How does a small protein hold on to a sheet where greasy side chains are scattered among charged ones? It has to cover the nonpolar patches without leaving nearby glutamates and lysines short of water or partners. That is the problem posed by this site on adenylate cyclase from Thermococcus, here paired with a 91-residue helical minibinder. All structures and binding outcomes below are computed predictions, and none has been measured.

Target: MEIEVKFRVNFENIRRKIEDLGAKFVGEEIQEDLYFALPSKQLLRIRKIVNLDEVILGYKQIKDERNEEFDEIEVKVEDFEKMRVILKRLGFTEDVWVRKHRFVYKLGDITFELNKVEGLGDFLDIEVIAEDVQEAKKKIWEVAHMLGLREEDVEPRLYQEMLKEPLKHVRKE

Starting binder: MSSESLEELLREIEEIARRHARKSIRRFRLAIRTFLVEAEEGDEEGAERAIESELRSLSAEERKELIRLLYAYYRKSPEAFRRRFGYGARR

Modelled complex:
């Protein structure tokens, strides 16, 4: 199971702090994600990773109420547009595009995903793959505190949720 | 030392990748990229740990074989390894 917490951040400030912890840069991705409308707690997307020239069909089951606990299944597909057409003909409705530039860092079993999200700003996902949810969240929060992050920095909404209602919520803060 | 060509090594690596990638392509990619970073820094234990800890859906035998294949491929051509499994622009 994937356990992650999302934080609103200043990109350059947090990148420096991640590097100062000794985390190692392991790659970057330019992601163009098309999400399809699904019942609550399920995510379906076709992801184009532009700089790698890859297309991935991805499914996530959300296991909690804060969007922090996920099970995922992924498969490579050869053709973005053909996969898109197949899903539409099967009755899925296209929902929203999420476009981001992701920088990935590793520190032991902890993954940092530092994202510039088109239309939303900068976010950090701190991720651990685990079956023990409480132990995973303890690890995430220990490192988050070392980065100067606090509960008030948490963004519990999914990127696709924010993009569908951005002006009403972003403007207030 | 290895009689295997780059093409043969890549085919074997991709076969193992296909078995794991059914569950998480992202985790497989992350493991290989971490392996590369650690190997280029000369940290063999770190490189092996990247595979052993991230790819637990593989058997222990499969993880050992993947580590052997990744080192063999890297030693034959670090440039080919980076082109195939790396992130490209940042060195």
């Amino acid at each position: 199971m994937e356990i992650e917490v999302k934080f609103r951040v200043n990109f350059e400030n947090i990148r420096r702090k991640i590097e100062d912890l000794g985390a190692k840069f392991v790659g970057e991705e330019i992601q163009e994600d098309l999400y399809f409308a699904l019942p609550s707690k399920q995510l379906l997307r076709i992801r184009k990773i532009v700089n790698l020239d890859e297309v991935i069909l991805g499914y996530k089951q959300i296991k909690d109420e804060r969007n922090e606990e996920f099970d995922e299944i992924e498969v490579k597909v050869e053709d973005f547009e053909k996969m898109r057409v197949i899903l539409k003909r099967l009755g899925f409705t296209e929902d929203v595009w999420v476009r981001k530039h992701r920088f990935v860092y590793k520190l032991g079993d902890i993954t940092f995903e530092l994202n510039k999200v088109e239309g939303l700003g900068d976010f950090l996902d701190i991720e651990v793959i685990a079956e023990d949810v409480q132990e995973a969240k303890k690890k995430i929060w220990e490192v988050a505190h070392m980065l100067g992050l606090r509960e008030e920095d948490v963004e519990p909404r999914l990127y696709q949720e924010m993009l569908k209602e951005p002006l009403k919520h972003v403007r207030k803060e | 030392m290895s009689s295997e060509s780059l093409e043969e090594l890549l085919r074997e690596i991709e076969e193992i990748a296909r078995r794991h990638a059914r569950k998480s392509i992202r985790r497989f990619r992350l493991a290989i990229r971490t392996f590369l970073v650690e190997a280029e820094e000369g940290d063999e234990e770190g490189a092996e740990r990247a595979i052993e800890s991230e790819l637990r859906s593989l058997s222990a035998e499969e993880r050992k074989e993947l580590i052997r294949l990744l080192y063999a491929y890297y030693r034959k051509s670090p440039e080919a390894f980076r082109r195939r499994f790396g992130y490209g622009a940042r060195r």

At the start, the binder's second helix makes most of the contacts, helped by the third helix and a loop near the C-terminus. Each step makes replacements in the reference, the best design so far, and they carry forward only if the variant scores above it.

Problem: What does E41P+Y87W do?

Solution: It scores far below the reference, and the binder can no longer be placed reliably. Binder E41 forms a salt bridge with target K24, while Y87 rests against target G27. Proline removes the charge and may distort the second helix, though the bulkier tryptophan could also contribute.

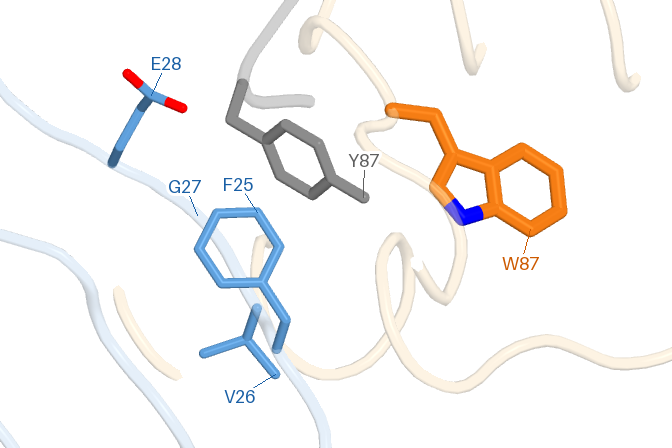
Y87W laid onto the earlier pose near target F25, V26, G27 and E28, with the old side chain gray, the new one orange and target residues blue. In every panel, a dashed line is a polar contact in that particular model; the text follows the consensus of the predictions, so the two can differ.

Problem: How does R27Y+R33M+E38D fare?

Solution: Predicted binding is weaker, and the new arrangement is uncertain. In the reference, binder R27 lies against target I129, R33 pairs with target E29, and E38 with target K24. Removing positive charges and shortening an acid plausibly worsens the helix's match to the sheet.

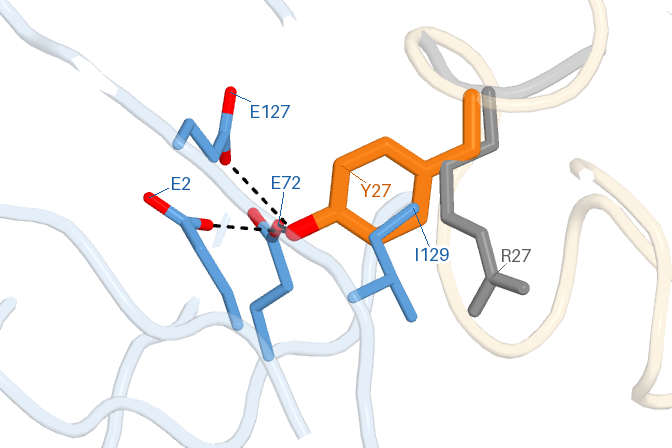
R27Y with target E2, E72, E127 and I129.

Problem: What follows from S24K+R27V+E41D?

Solution: The set is predicted to impair binding. Valine still meets target I129, and aspartate keeps the bridge to target K24. The new lysine, however, loses serine's hydrogen bond to target E72 and finds no steady partner. Other contacts go too, including binder R33's bridge to target E29, suggesting that the helix shifts.

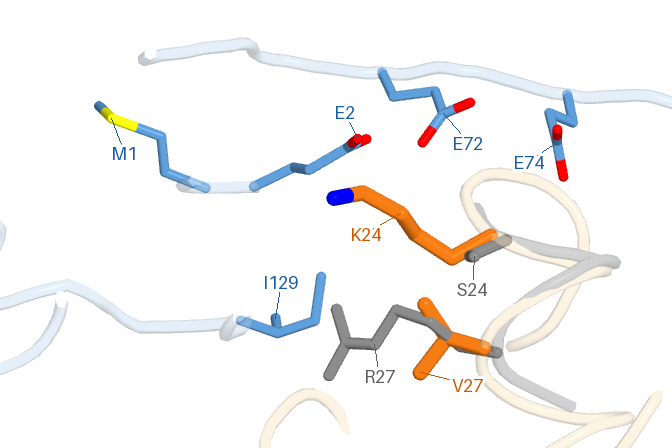
R27V and S24K with target E2, E72, E74 and I129.

Problem: Where does R26P+E41R+E54K land?

Solution: It scores far below the reference, with no dependable placement. Binder R26 reaches a cluster of target glutamates, E2, E72, E113 and E127, which proline cannot neutralize. The other replacements put positive charges where binder acids pair with target K24 and K106. Any of these could hurt.

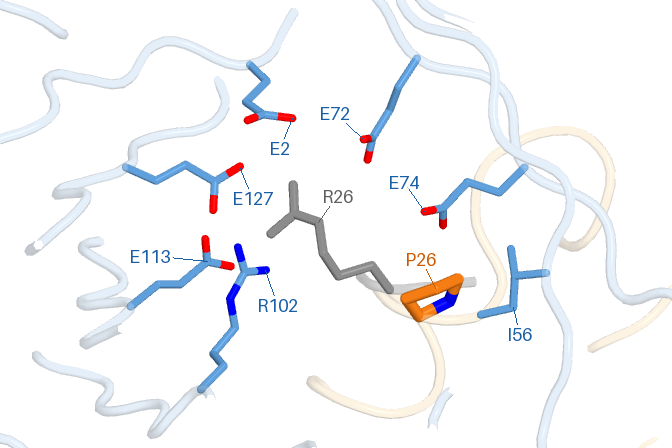
R26P laid onto the earlier pose among target E2, E72, E113 and E127.

Problem: What happens with R33Q+T34S+Y87K?

Solution: It is predicted to be tolerated, scoring about level, so the reference stays. Glutamine gives up the bridge to target E29, serine remains peripheral, and lysine leaves target G27 to graze N51 and L52. New links may compensate: binder R56 pairs with target D109, and binder G88 makes a backbone hydrogen bond with target E28.

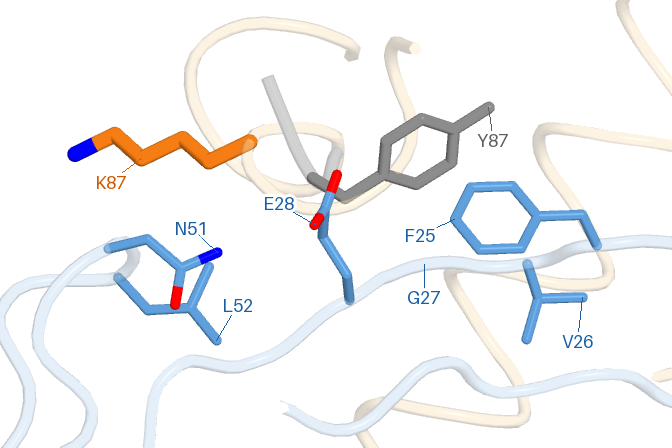
Y87K with target G27, E28, N51 and L52.

Problem: What is the effect of I25S+V37S?

Solution: The pair is predicted to be very damaging, leaving the binder's position unresolved. Binder I25 nestles among target I56, E74, V75 and K76, and V37 covers target K24 and V26. Small, polar serines probably cover too little of these patches.

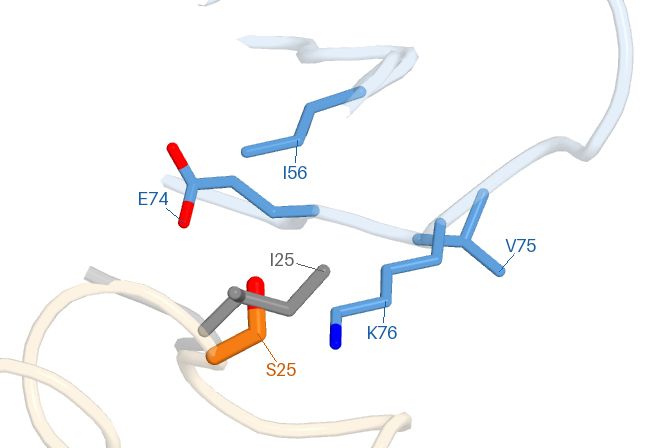
I25S laid onto the earlier pose beside target I56, E74, V75 and K76.

Problem: How does R22G+S53D+A89I compare?

Solution: It scores above the reference and takes its place. Where alanine has no steady contact, binder I89 lies against target V26. Neighboring G88 gains the backbone hydrogen bond to target E28, while Y87 leaves target G27. Binder G22 and D53 only skim the target, so a better seated loop is a plausible cause, although no replacement is tested alone.

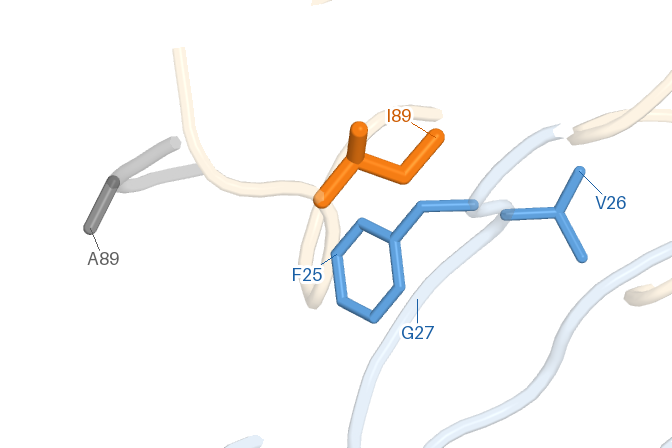
A89I near target F25, V26 and G27, with the old binder laid onto the new pose.

Problem: What comes of G22I+R26L?

Solution: Predicted binding is much weaker, with no trustworthy arrangement. Binder position 22, in the first helix, has only glancing contact in the reference. The likelier cause is leucine, which offers no charge to the target glutamates around binder R26.

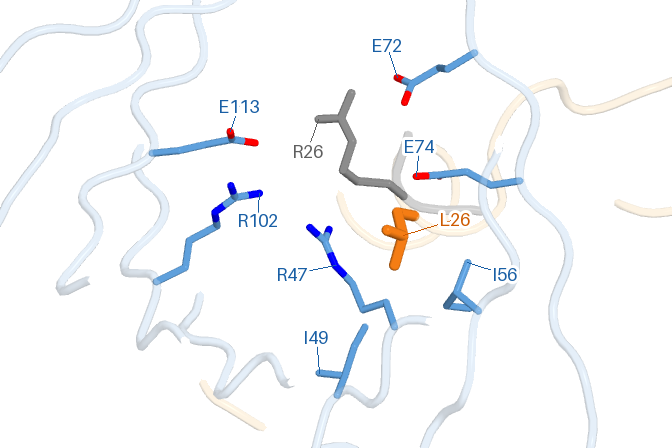
R26L with target I56, E72, E74, R102 and E113.

Problem: And G22R+E54I?

Solution: This variant scores below the reference. The restored arginine just brushes target E72, I73 and E74. Isoleucine at binder position 54 still touches target K106 but cannot form glutamate's salt bridge, which suggests that the charge matters there.

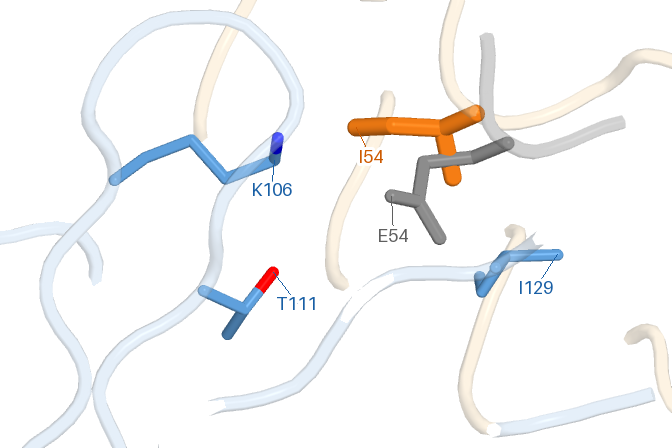
Binder E54I with target K106, T111 and I129.

Problem: What does R26N+T34Q change?

Solution: It is predicted to impair binding severely. Asparagine is short and neutral, and the salt bridges of binder R26 vanish. Glutamine reaches target V26 as well as K106, and binder R27 picks up target E127, but these gains apparently cannot compensate. Binder L30 also loses contact with target K106 and T111.

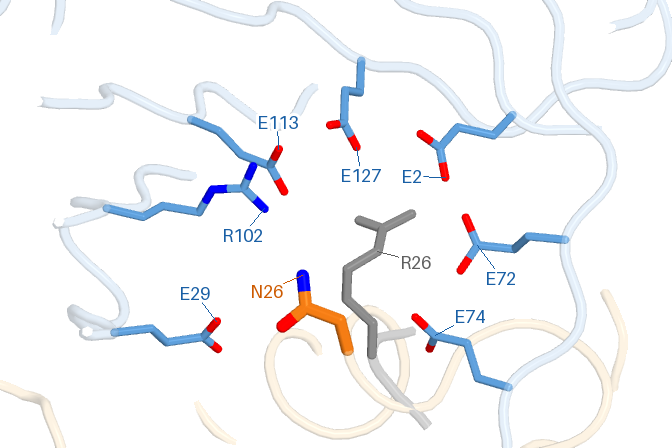
R26N with target E2, E72, E74, E113 and E127.

Problem: How does K23S+R27M+R29M turn out?

Solution: It scores far below the reference, and its placement is unclear. Binder K23 is marginal to the interface, but R27 meets target I129, and R29 bridges to target E29 and E54 while leaning on L52. Methionine can mimic arginine's greasy stem but not its charged tip, a likely drawback here.

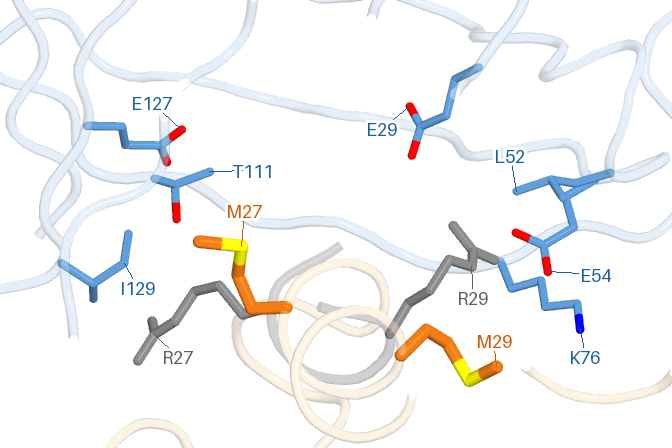
R29M and R27M with target E29, L52, E54, E127 and I129.

Problem: What about S24K+I25K+E41L?

Solution: Predicted binding is much weaker, and no reliable complex emerges. Lysine at binder position 25 would bring a charge to isoleucine's spot beside target I56 and K76, while leucine cannot keep the bridge to target K24. Their effects cannot be separated from that of the lysine in the preceding loop.

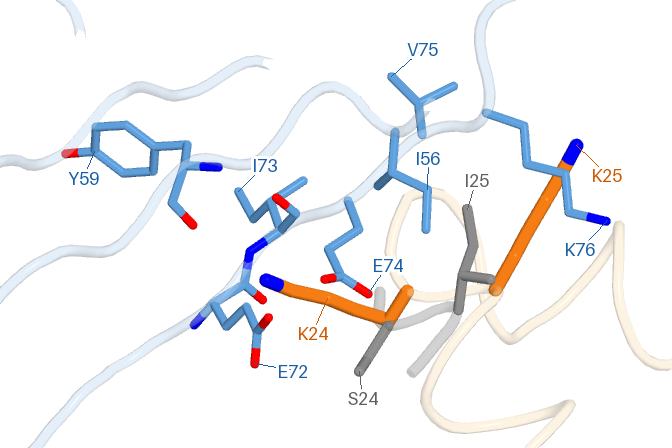
I25K and S24K laid onto the earlier pose near target I56, E72, E74 and K76.

Problem: What results from L30I+E54D?

Solution: The pair is predicted to improve binding and joins the reference. Isoleucine, branched closer to the backbone, contacts target V104 and K106, where leucine meets K106 and T111. The shorter aspartate keeps the bridge to target K106. Binder R27 now hydrogen bonds to target T111 and pairs with E127, perhaps using the vacated room. That may outweigh its closeness to the positive target K106 and the loss of binder R33's bridge to target E29.

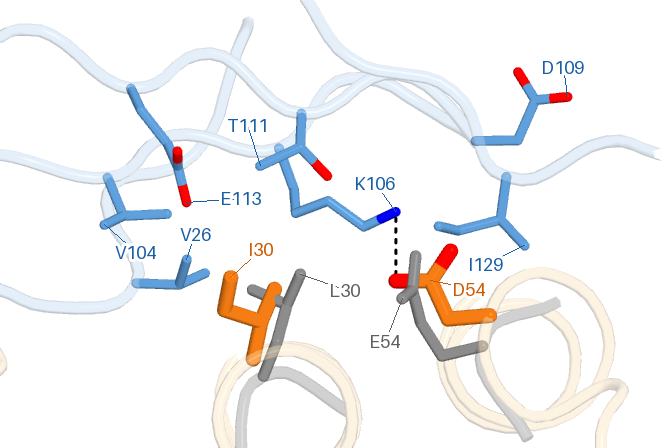
Binder L30I and E54D with target V104, K106 and T111.

Problem: Where does I30H+R33K+E38N stand?

Solution: It scores far below the new reference. Histidine keeps target V104 but loses K106, as does binder T34. Lysine preserves the contact with target V26, while asparagine reduces the salt bridge with target K24 to a hydrogen bond. A looser hold on both target lysines may explain the drop.

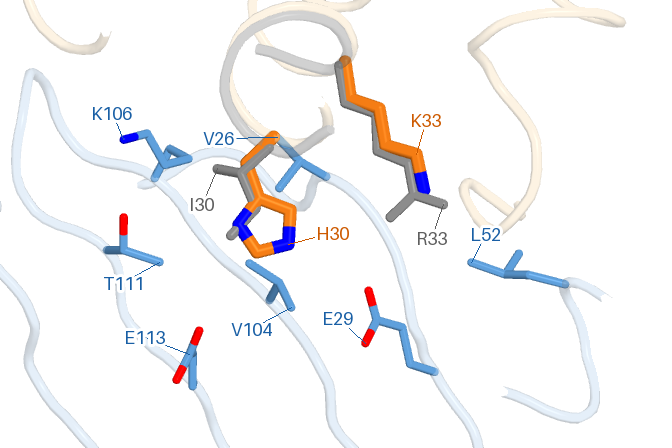
I30H and R33K with target V26, E29, V104 and K106.

Problem: What does I30L+T34S bring?

Solution: Predicted binding is far weaker. Leucine touches target V26, V104 and K106, and binder R33 regains target E29. Yet binder R27 loses its bonds to target T111 and E127, and serine, lacking threonine's methyl group, scarcely reaches target K106. This fits the idea that isoleucine helps position R27, though the serine may share the blame.

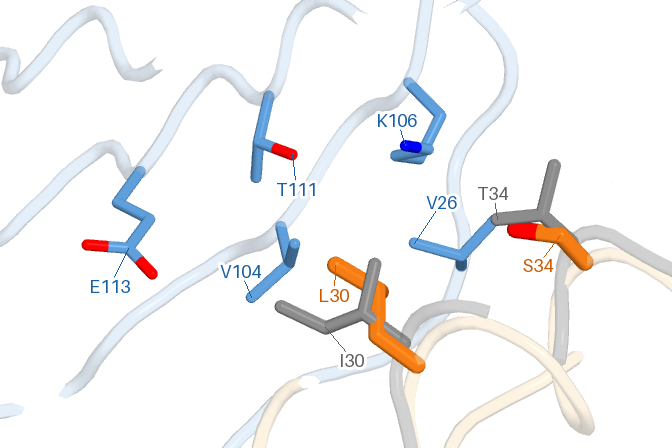
I30L and T34S with target V26, V104, K106 and T111.

Problem: How does S24N+I30M perform?

Solution: It is predicted to be highly damaging. Asparagine loses serine's hydrogen bond to target E72, and flexible methionine keeps target V104 without K106. Binder R27 again lets go of target T111 and E127, hinting that shape at position 30 matters beyond greasiness.

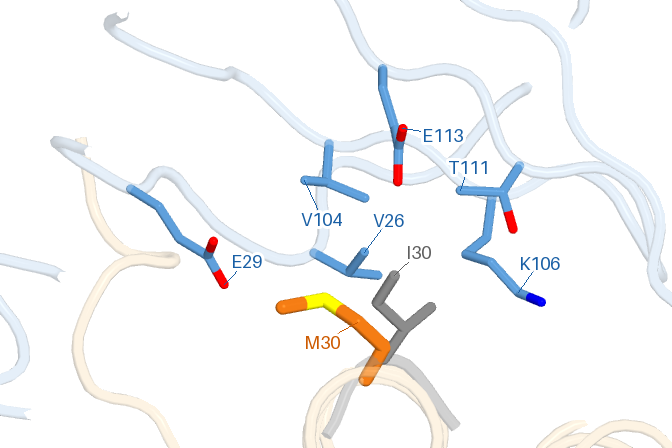
I30M with target V104, K106 and T111.

Problem: What is the outcome of V37Y+G88N?

Solution: It scores far below the reference. Tyrosine still meets target K24, but binder E41 loses its bridge to that lysine, possibly crowded out by the ring. Asparagine loses the backbone hydrogen bond to target E28, which may need a loop shape that glycine adopts more easily.

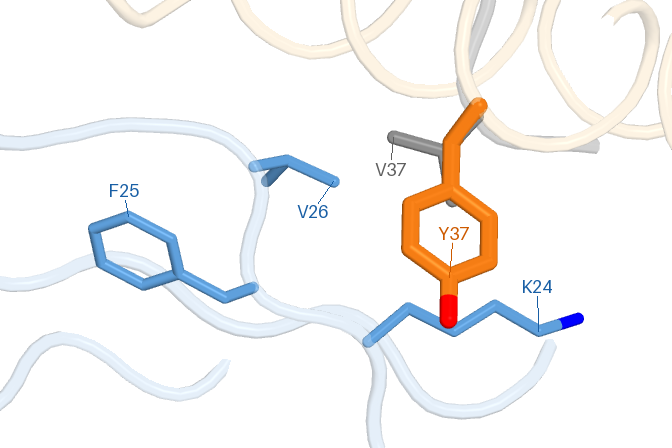
V37Y with target K24, F25 and V26.

Problem: What does E38Y+Y87K do?

Solution: It is predicted to be advantageous and becomes the reference. Binder Y38 lies against target K24 without glutamate's salt bridge, while E41 keeps its own bridge but loses its close packing. Binder K87 touches target L52, as the tyrosine it replaces does. An aromatic ring can suit a lysine's hydrocarbon stem, but the contacts do not clearly explain the gain.

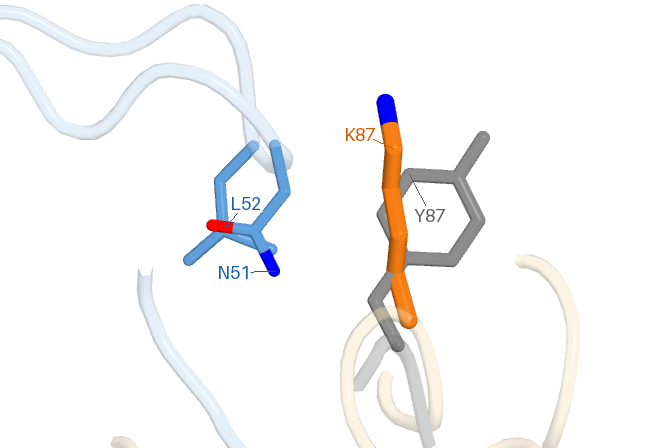
Y87K with target N51 and L52.

This design is the best overall. It carries R22G+L30I+E38Y+S53D+E54D+Y87K+A89I and scores far above the start, with a confidently predicted interface.

Final binder: MSSESLEELLREIEEIARRHAGKSIRRFRIAIRTFLVYAEEGDEEGAERAIEDDLRSLSAEERKELIRLLYAYYRKSPEAFRRRFGKGIRR

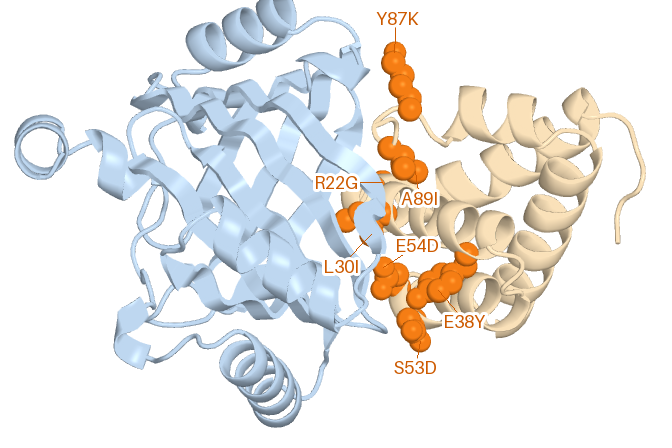
The final complex, with the target pale blue, the binder pale orange and side chains that differ from the start as orange spheres.

Because replacements always come in groups, the preferences of single positions are inferences. The predictions favor a second helix with arginines facing the target's acids: R26 at the glutamate cluster, R27 at target E127, and R29 at target E29 and E54. They also favor branched side chains on the sheet: I25 beside target I56 and V75, I30 on target V104 and K106, T34 near target V26, and V37 against target K24.

Around that core, the predictions favor acids at binder positions 41 and 54 for target K24 and K106, accept tyrosine at 38, and prefer glycine at 88 for its backbone bond to target E28. The changes to avoid are removing the charge at binder position 26 or 29, making 25 polar, reshaping I30, putting proline in the second helix, and neutralizing or reversing the acids at 41 and 54.